# Reading an antibody interface with the Act acyl carrier protein

The target is the acyl carrier protein of the bacterial Act minimal polyketide synthase. The site is a mostly helical surface with adjoining loops, where hydrophobic side chains lie among charged and polar ones. The binder is an antibody Fv.

Target sequence: METMTLDDLMRILVECAGSEEGVLSGEDVFDRSFEDLGYDSLALMESAARIKQEFGVSVPDDDITEVETPRSLLDLVNGAITATATAAATVA

Starting design: VH: EVQLVQSGAEVKKPGESLKISCKGSGYTSKILLIGWVRQMPGKGLEWMGIIDVFRSVIRYSPSFQGQVTISADKSITTAYLQWSSLKASDTAMYYCARYGIWGSDENYHWGQGTLVTVSS VL: DIVMTQTPLSSPVTLGQPASISCRSSQSLLLKNGKSDLYWLQQRPGQPPRLLIYEGSNRASGVPDRFSGSGAGTDFTLKISRVEAEDVGVYYCMQVYQMPYTFGGGTKVEIK

Structure prediction before any mutation:
Amino acid sequence: METMTLDDLMRILVECAGSEEGVLSGEDVFDRSFEDLGYDSLALMESAARIKQEFGVSVPDDDITEVETPRSLLDLVNGAITATATAAATVA
Amino acid sequence: EVQLVQSGAEVKKPGESLKISCKGSGYTSKILLIGWVRQMPGKGLEWMGIIDVFRSVIRYSPSFQGQVTISADKSITTAYLQWSSLKASDTAMYYCARYGIWGSDENYHWGQGTLVTVSS
Amino acid sequence: DIVMTQTPLSSPVTLGQPASISCRSSQSLLLKNGKSDLYWLQQRPGQPPRLLIYEGSNRASGVPDRFSGSGAGTDFTLKISRVEAEDVGVYYCMQVYQMPYTFGGGTKVEIK
């Protein structure tokens, strides 16, 4: 399974933040809190659903609600993708 | 396991306000997503919007934006649907339903419904 | 918004015979795992809707195996292999792929 890139994440976040494209831009956005970026829990929920659609990974609901920054979300998702890939390789 | 209990049937006149409720119980997660669905007499289902009860974050269907108010009281795990001025066309059955974050949770549950009748 | 189109509007069926209900979405609901973000709901007379099928083909807990969902992407089918009297009601497809969530118009299954 391929991991999610920063570009993948930023695209998904912009799409789920509504019609304000480009709001999530700049090199320091990655470490800013979702609250400071104006990104609410339903936008995060929609982003999680989109990540499942594109990368086939599910993360427990409670873990998703605890991420604070795009970096922590990216790390959480890529950790899950890597764990899934490792489990599949072990079975195979 | 979440159970959803809705407030009782209402008979109202046009122009009156109304607030109906949906109480979640058996909840253990840090998130409770409650959506509202309208079913007009003899008609199909219409999704009205959704609320994160604990964070009071709301999304409306465009068809219902500005027509109703969705709100919550997290201290009693309750979502609300409210009209400031009812119309006869608001006569319908209103359901609440619980959603999971990932959208594919088999634990998608419905309340029993609240019948709202608006007539002169 | 994603438009969901159901056919037929009404499906009168002889007891013990199969029923087939079609749902089409205006855009793909496809997930990476090959399934689709589509629910099938049953609403018996006088009752709230009940989840039958999630992800297009997964039966919810307690749903009899005479109910099956198939299809992916934009075209979906709910089948009842042998209709029983308790299956009378209205069936809805619902997309949960993106907000606003939307329903098909419903299909009434009735015994003839």

All structures here are computational predictions, and the outcomes come from scoring their interfaces rather than from measurement. Each mutant is built on, and compared with, the best design so far, called the incumbent. Binder residues are marked heavy or light, and unmarked residues are the target's. Numbering runs sequentially along each chain, without an antibody scheme.

## 1. What does heavy Ser104→Gln do in CDR-H3?

Prediction: The mutant scores about level with the starting design, which remains the incumbent. Serine only grazes target Lys52. The longer glutamine also reaches Ser58, but both contacts are marginal, which probably explains the indifference.

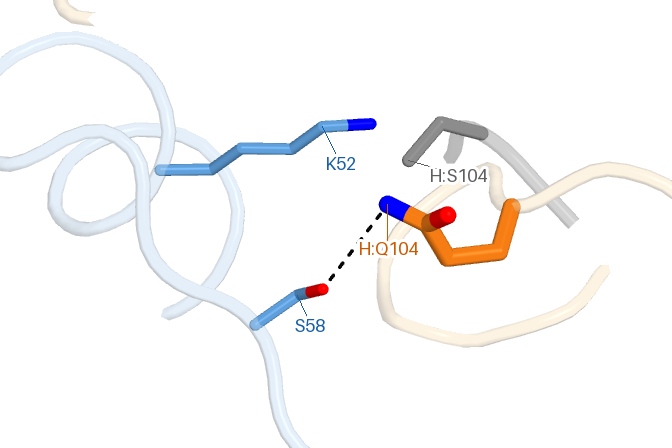
Heavy Ser104→Gln near Lys52 and Ser58, with the old binder overlaid on the new pose, the old side chain gray, the new one orange and target residues blue. These views use one predicted model apiece and draw its polar contacts as dashes; a bond that most other predictions lack is treated as absent in the text.

## 2. How does heavy Ile101→Phe + light Asp37→Gln + light Tyr97→Trp fare?

Prediction: This is a better predicted binder and becomes the incumbent. In CDR-H3, isoleucine lies against Met45 and Asp61. Phenylalanine adds Leu44, Ala48 and Ile64, plus a backbone hydrogen bond to Asp61.

In CDR-L1, aspartate skims Gln53, whereas glutamine rests against Lys52. In CDR-L3, tryptophan keeps tyrosine's packing and backbone hydrogen bond with Gln53. Larger side chains may bury more surface, but this comparison cannot credit any single mutation.

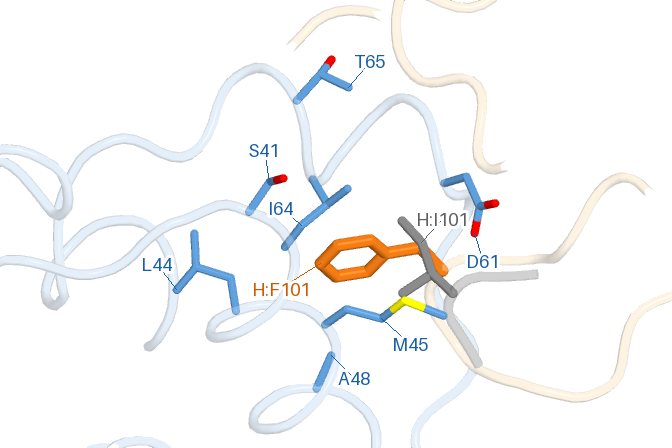
Heavy Ile101→Phe among Leu44, Met45, Ala48, Asp61 and Ile64.

## 3. Does the extra carbon of heavy Val57→Ile matter?

Prediction: Computed binding goes down, so valine stays. Both side chains sit against Asp40 and Leu42 from CDR-H2. These unchanged partners do not explain the loss, though space may be tight here.

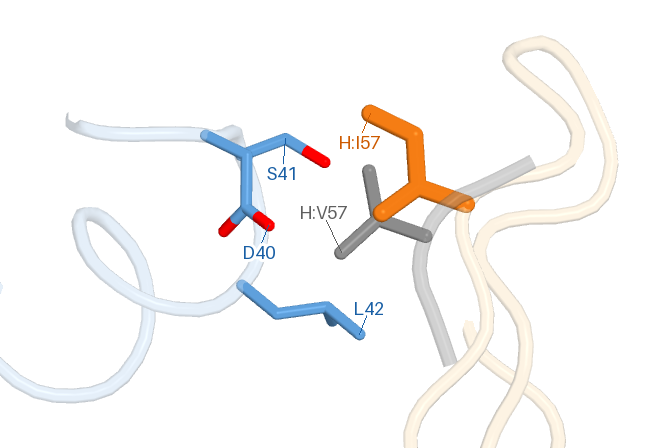
Heavy Val57→Ile beside Asp40, Ser41 and Leu42.

## 4. What happens with heavy Phe101→Asn?

Prediction: The two designs roughly tie, and phenylalanine is kept. Asparagine holds the backbone hydrogen bond to Asp61 but gives up the ring's packing. Neighbors may compensate: although some other contacts disappear, heavy Ile31 and heavy Trp102 now meet Met45, and heavy Ser104 hydrogen-bonds to Lys52.

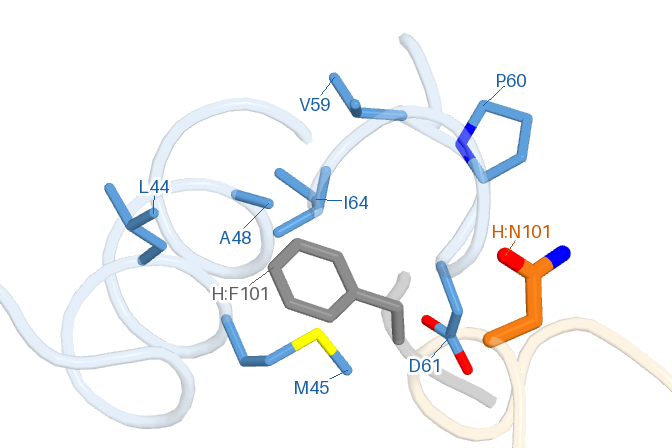
Heavy Phe101→Asn with Leu44, Met45, Ala48, Asp61 and Ile64.

## 5. How does heavy Arg59→Lys compare?

Prediction: Lysine comes out behind in the prediction and is dropped. In CDR-H2, arginine forms salt bridges with Asp40 and Glu46 while leaning on Leu42. Lysine keeps only the Glu46 bridge. The charge is identical, so arginine's reach and broad guanidinium group likely matter for spanning two acids.

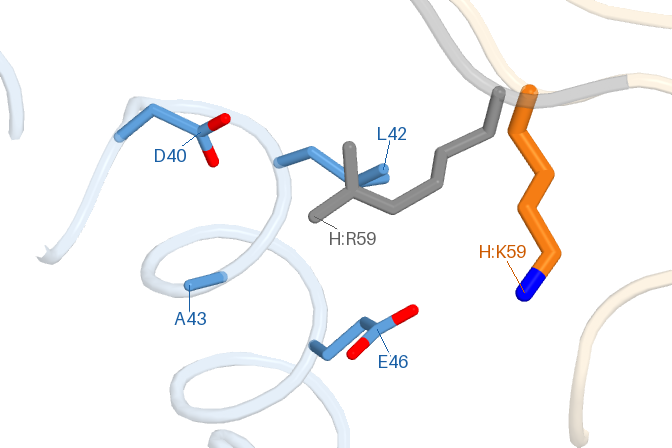
Heavy Arg59→Lys near Asp40, Leu42 and Glu46.

## 6. What is the effect of heavy Tyr99→Ile?

Prediction: The mutant scores above the incumbent and replaces it. This CDR-H3 tyrosine only brushes Asp61, and isoleucine has no lasting target contact. Light Gln37 gains a hydrogen bond to Gln53, while heavy Arg98 loses its Asp61 salt bridge and some CDR-H3 packing lapses. The contacts offer no clear explanation, so the effect may be indirect, through loop shape.

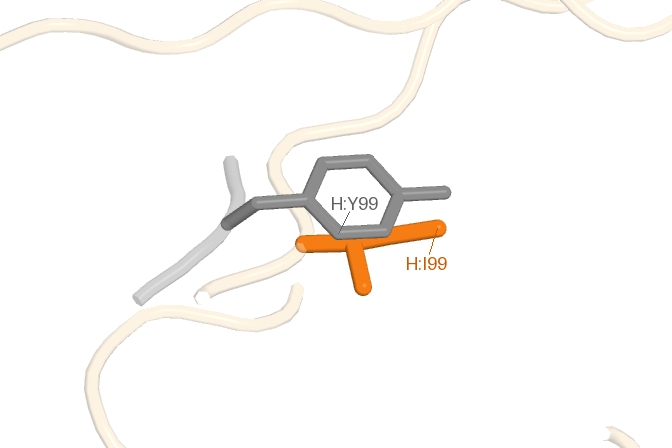
Heavy Tyr99→Ile, with no target residue near enough to draw.

## 7. Where does light Trp97→Tyr land on its own?

Prediction: It is a far poorer predicted binder, and tryptophan stays. Packing against Gln53 disappears, and the backbone hydrogen bond moves from Gln53 to Arg50. Target Lys52 loses both its salt bridge to light Glu55 and its backbone hydrogen bond with heavy Trp102. Tryptophan seems to help keep this whole region aligned.

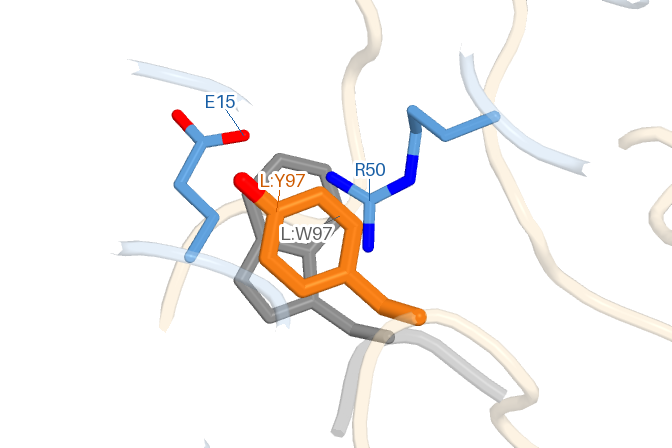
Light Trp97→Tyr near Glu15 and Arg50, with the old binder overlaid on the new pose.

## 8. What about heavy Val57→Ser + light Leu31→Ile + light Trp97→Tyr?

Prediction: Computed binding is about unchanged, and the incumbent stands. Serine preserves valine's contacts and adds hydrogen bonds to Ser41. In CDR-L1, isoleucine meets Lys52 and Gln53 just as leucine does. Tyrosine this time stays on Gln53 and adds a hydrogen bond there. Its cost apparently depends on context, although the roles of its two companions cannot be separated.

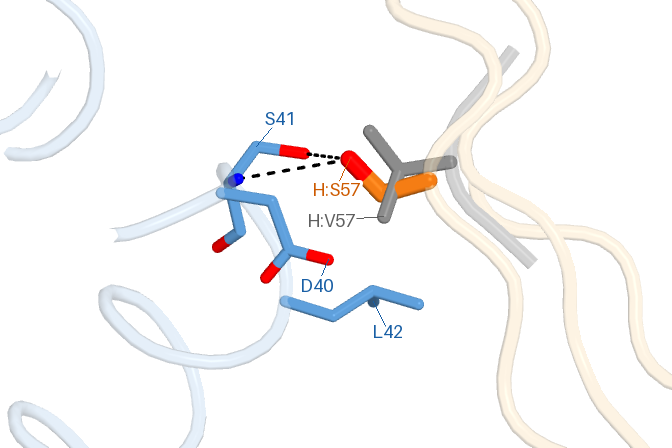
Heavy Val57→Ser beside Asp40, Ser41 and Leu42.

## 9. Does the hydroxyl of heavy Phe101→Tyr make a difference?

Prediction: The score hardly moves, so phenylalanine remains. In this incumbent's model, its ring packs only against Met45. Tyrosine keeps that contact and adds Asp61. Together with the asparagine result, this suggests a tolerant position.

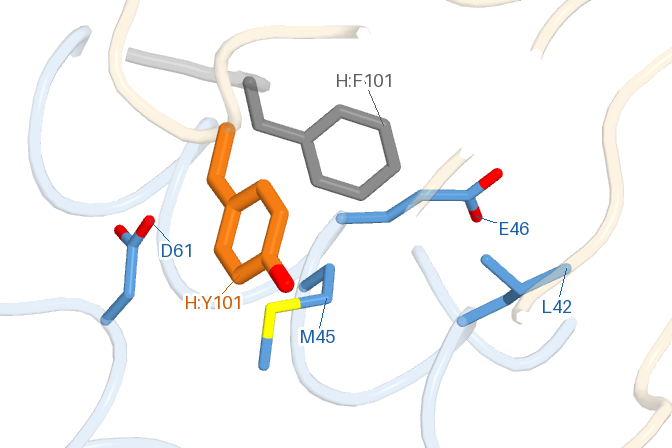
Heavy Phe101→Tyr with Leu42, Met45, Glu46 and Asp61.

## 10. How does heavy Val57→Leu turn out?

Prediction: Leucine scores far below the incumbent and is set aside. It still touches Asp40 and Leu42, but heavy Arg59 loses its salt bridge to Asp40. Both enlargements of valine fare worse, which suggests limited room, and leucine's shape may also disturb the nearby charge pair.

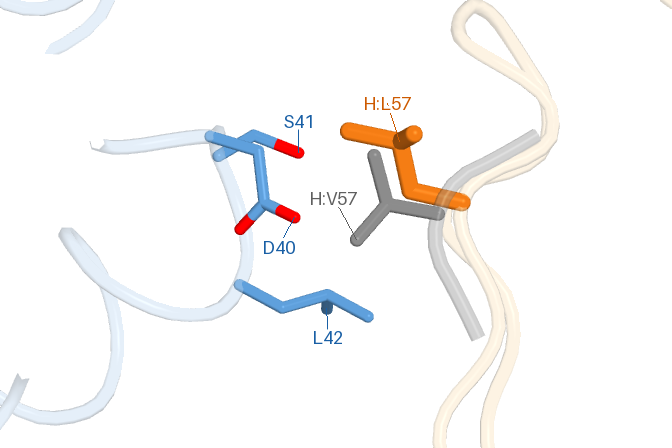
Heavy Val57→Leu against Asp40, Ser41 and Leu42.

## 11. What comes of heavy Lys30→Arg + heavy Phe101→Tyr + light Trp97→Tyr?

Prediction: Computed binding goes down sharply, and none of these mutations is kept. In CDR-H1, arginine trades lysine's Glu66 salt bridge for one with Asp62. Heavy Tyr101 stays against Met45. Light Tyr97 leaves Gln53 for Arg50, and Lys52 loses the same two partners as in mutant 7. That resemblance points to the light mutation, without clearing the other two.

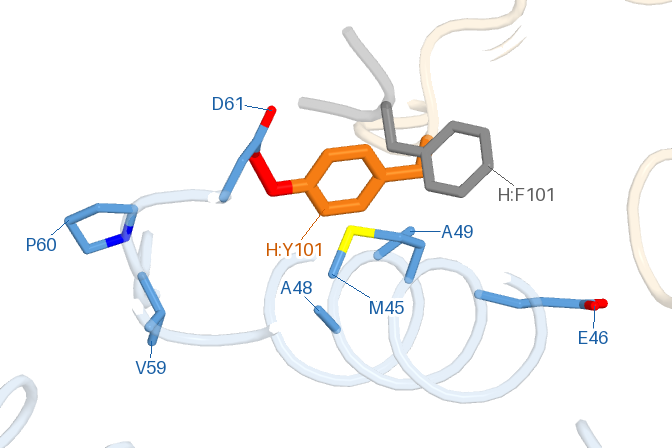
Heavy Phe101→Tyr among Met45, Glu46, Ala48, Ala49 and Asp61.

## 12. Where does heavy Arg55→Asp + heavy Val57→Ser + light Trp97→Tyr rank?

Prediction: This mutant is inferior by the score, leaving the incumbent in place. In CDR-H2, arginine only skirts Ser41 and Thr65, whereas the new aspartate and serine both hydrogen-bond to Ser41. Light Tyr97 retains Gln53, though light Lys32 slips off Phe55. The contacts do not clearly account for the decline, and extra hydrogen bonds need not repay the cost of removing polar groups from water.

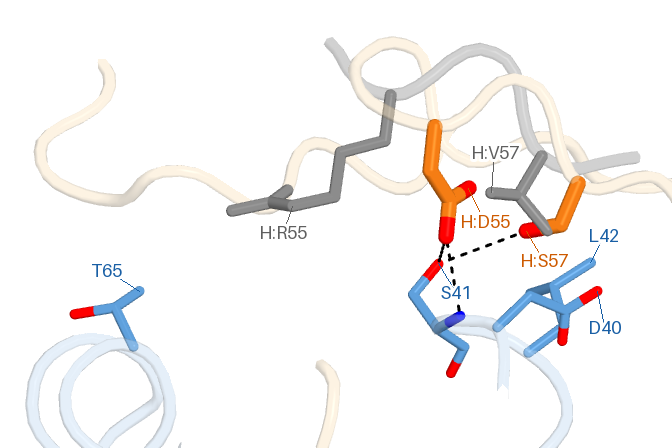
Heavy Arg55→Asp + heavy Val57→Ser near Asp40, Ser41, Leu42 and Thr65.

## 13. What does heavy Leu33→Ile change?

Prediction: Neither design comes out clearly ahead, so leucine stays. At this CDR-H1 position, a faint touch on Leu42 becomes packing against Leu42 and Met45. Heavy Arg98 regains its Asp61 salt bridge, while light Gln37 loses its hydrogen bond to Gln53. Here, fuller contact brings no evident predicted benefit.

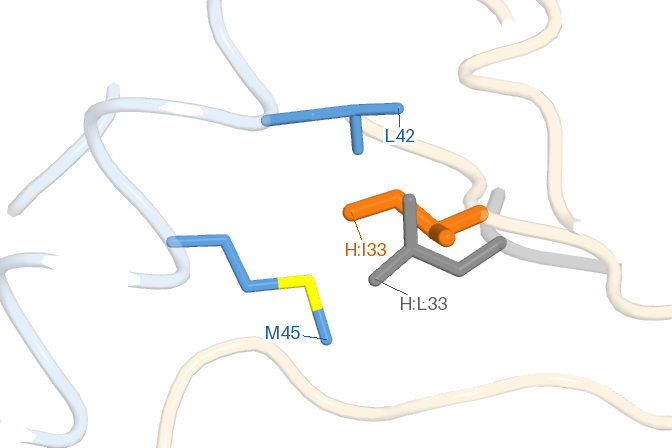
Heavy Leu33→Ile beside Leu42 and Met45.

## 14. How does light Val96→Tyr fare in CDR-L3?

Prediction: Computed binding goes up, making this mutant the incumbent. Valine has no persistent target contact, and tyrosine just reaches Met45. Light Lys32 gains a backbone-to-backbone hydrogen bond with Gln53 as light Gln37 loses its own bond to that residue. With so little direct contact, the ring may act by bracing the surrounding loops.

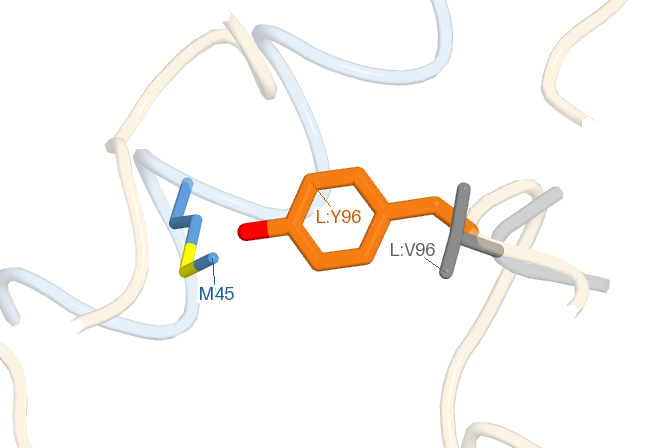
Light Val96→Tyr near Met45.

## 15. What follows from heavy Phe101→Ile + light Gln37→Asp + light Trp97→Tyr?

Prediction: The mutant comes out far behind, and the incumbent holds. Restoring these three starting residues shifts the pose. Heavy Ile101 merely grazes Ala49, in place of phenylalanine's broad packing around Met45. Light Asp37 hydrogen-bonds to Gln53 where glutamine brushes Lys52, and light Tyr97 moves to Arg50. Farther away, heavy Ser29 and heavy Lys30 lose their hydrogen bonds to Asp62, and the Glu66 salt bridge breaks. The replaced trio appears to support the overall docking geometry.

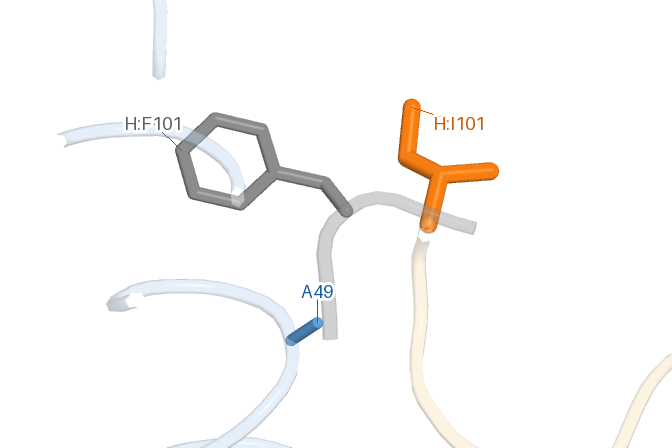
Heavy Phe101→Ile near Ala49, with the old binder overlaid on the new pose.

## 16. What happens with light Tyr96→Leu?

Prediction: Leucine gives a poorer predicted binder, so tyrosine is retained. The slight Met45 contact vanishes, as does the hydrogen bond from heavy Trp102 to the Val59 backbone. Valine and leucine both trail tyrosine, consistent with a supporting role that smaller aliphatic side chains fill less well.

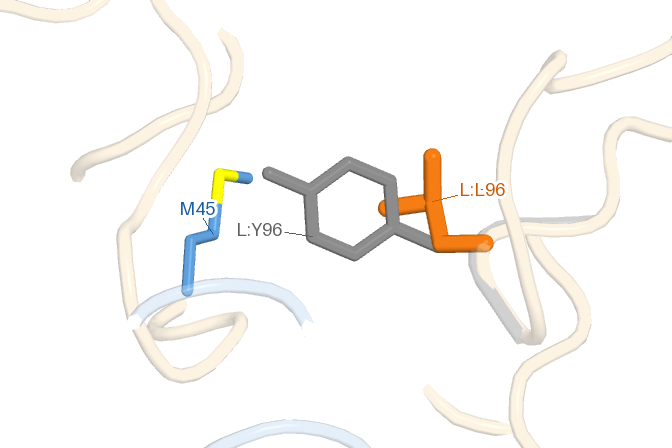
Light Tyr96→Leu beside Met45.

## What this target wants from a binder

The best design overall is mutant 14, which scores far above the start. It carries heavy Tyr99→Ile + heavy Ile101→Phe + light Asp37→Gln + light Val96→Tyr + light Tyr97→Trp, and its interface is predicted with moderate confidence.

Final design: VH: EVQLVQSGAEVKKPGESLKISCKGSGYTSKILLIGWVRQMPGKGLEWMGIIDVFRSVIRYSPSFQGQVTISADKSITTAYLQWSSLKASDTAMYYCARIGFWGSDENYHWGQGTLVTVSS VL: DIVMTQTPLSSPVTLGQPASISCRSSQSLLLKNGKSQLYWLQQRPGQPPRLLIYEGSNRASGVPDRFSGSGAGTDFTLKISRVEAEDVGVYYCMQYWQMPYTFGGGTKVEIK

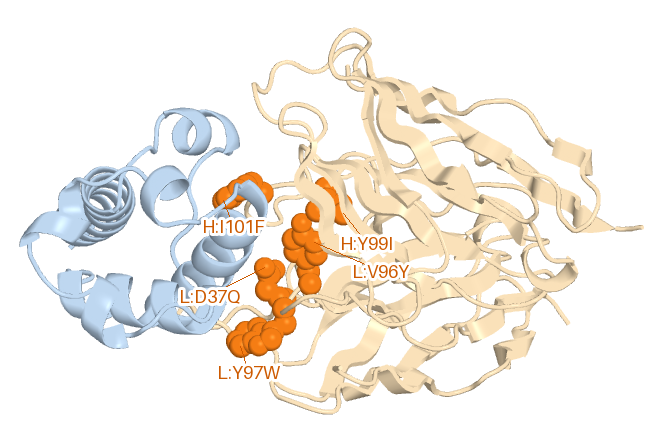
The final complex, with the target pale blue, the binder pale orange and side chains that differ from the start as orange spheres.

Around Asp40 and Leu42, the predictions favor arginine at heavy 59 and a compact valine at heavy 57. Around Lys52 and Gln53, they favor tryptophan at light 97. Tyrosine at light 96 and isoleucine at heavy 99 are preferred despite scarcely meeting the target. Heavy Phe101 covers the hydrophobic patch around Met45, although asparagine and tyrosine score similarly there. Light Gln37 is supported only as part of a combination.

Several residues that are never varied also carry the modelled interface. Heavy Trp102 lies across Ala48, Lys52, Ser58 and Val59, while light Glu55 pairs with Lys52. Heavy Ser29 and heavy Lys30 offer polar and positive partners to the acidic Asp62 and Glu66, and heavy Asp52 hydrogen-bonds to Ser41.

The predictions disfavor isoleucine or leucine at heavy 57, lysine at heavy 59, and valine or leucine at light 96. They also generally disfavor tyrosine at light 97, most strongly whenever it leaves Gln53 for Arg50.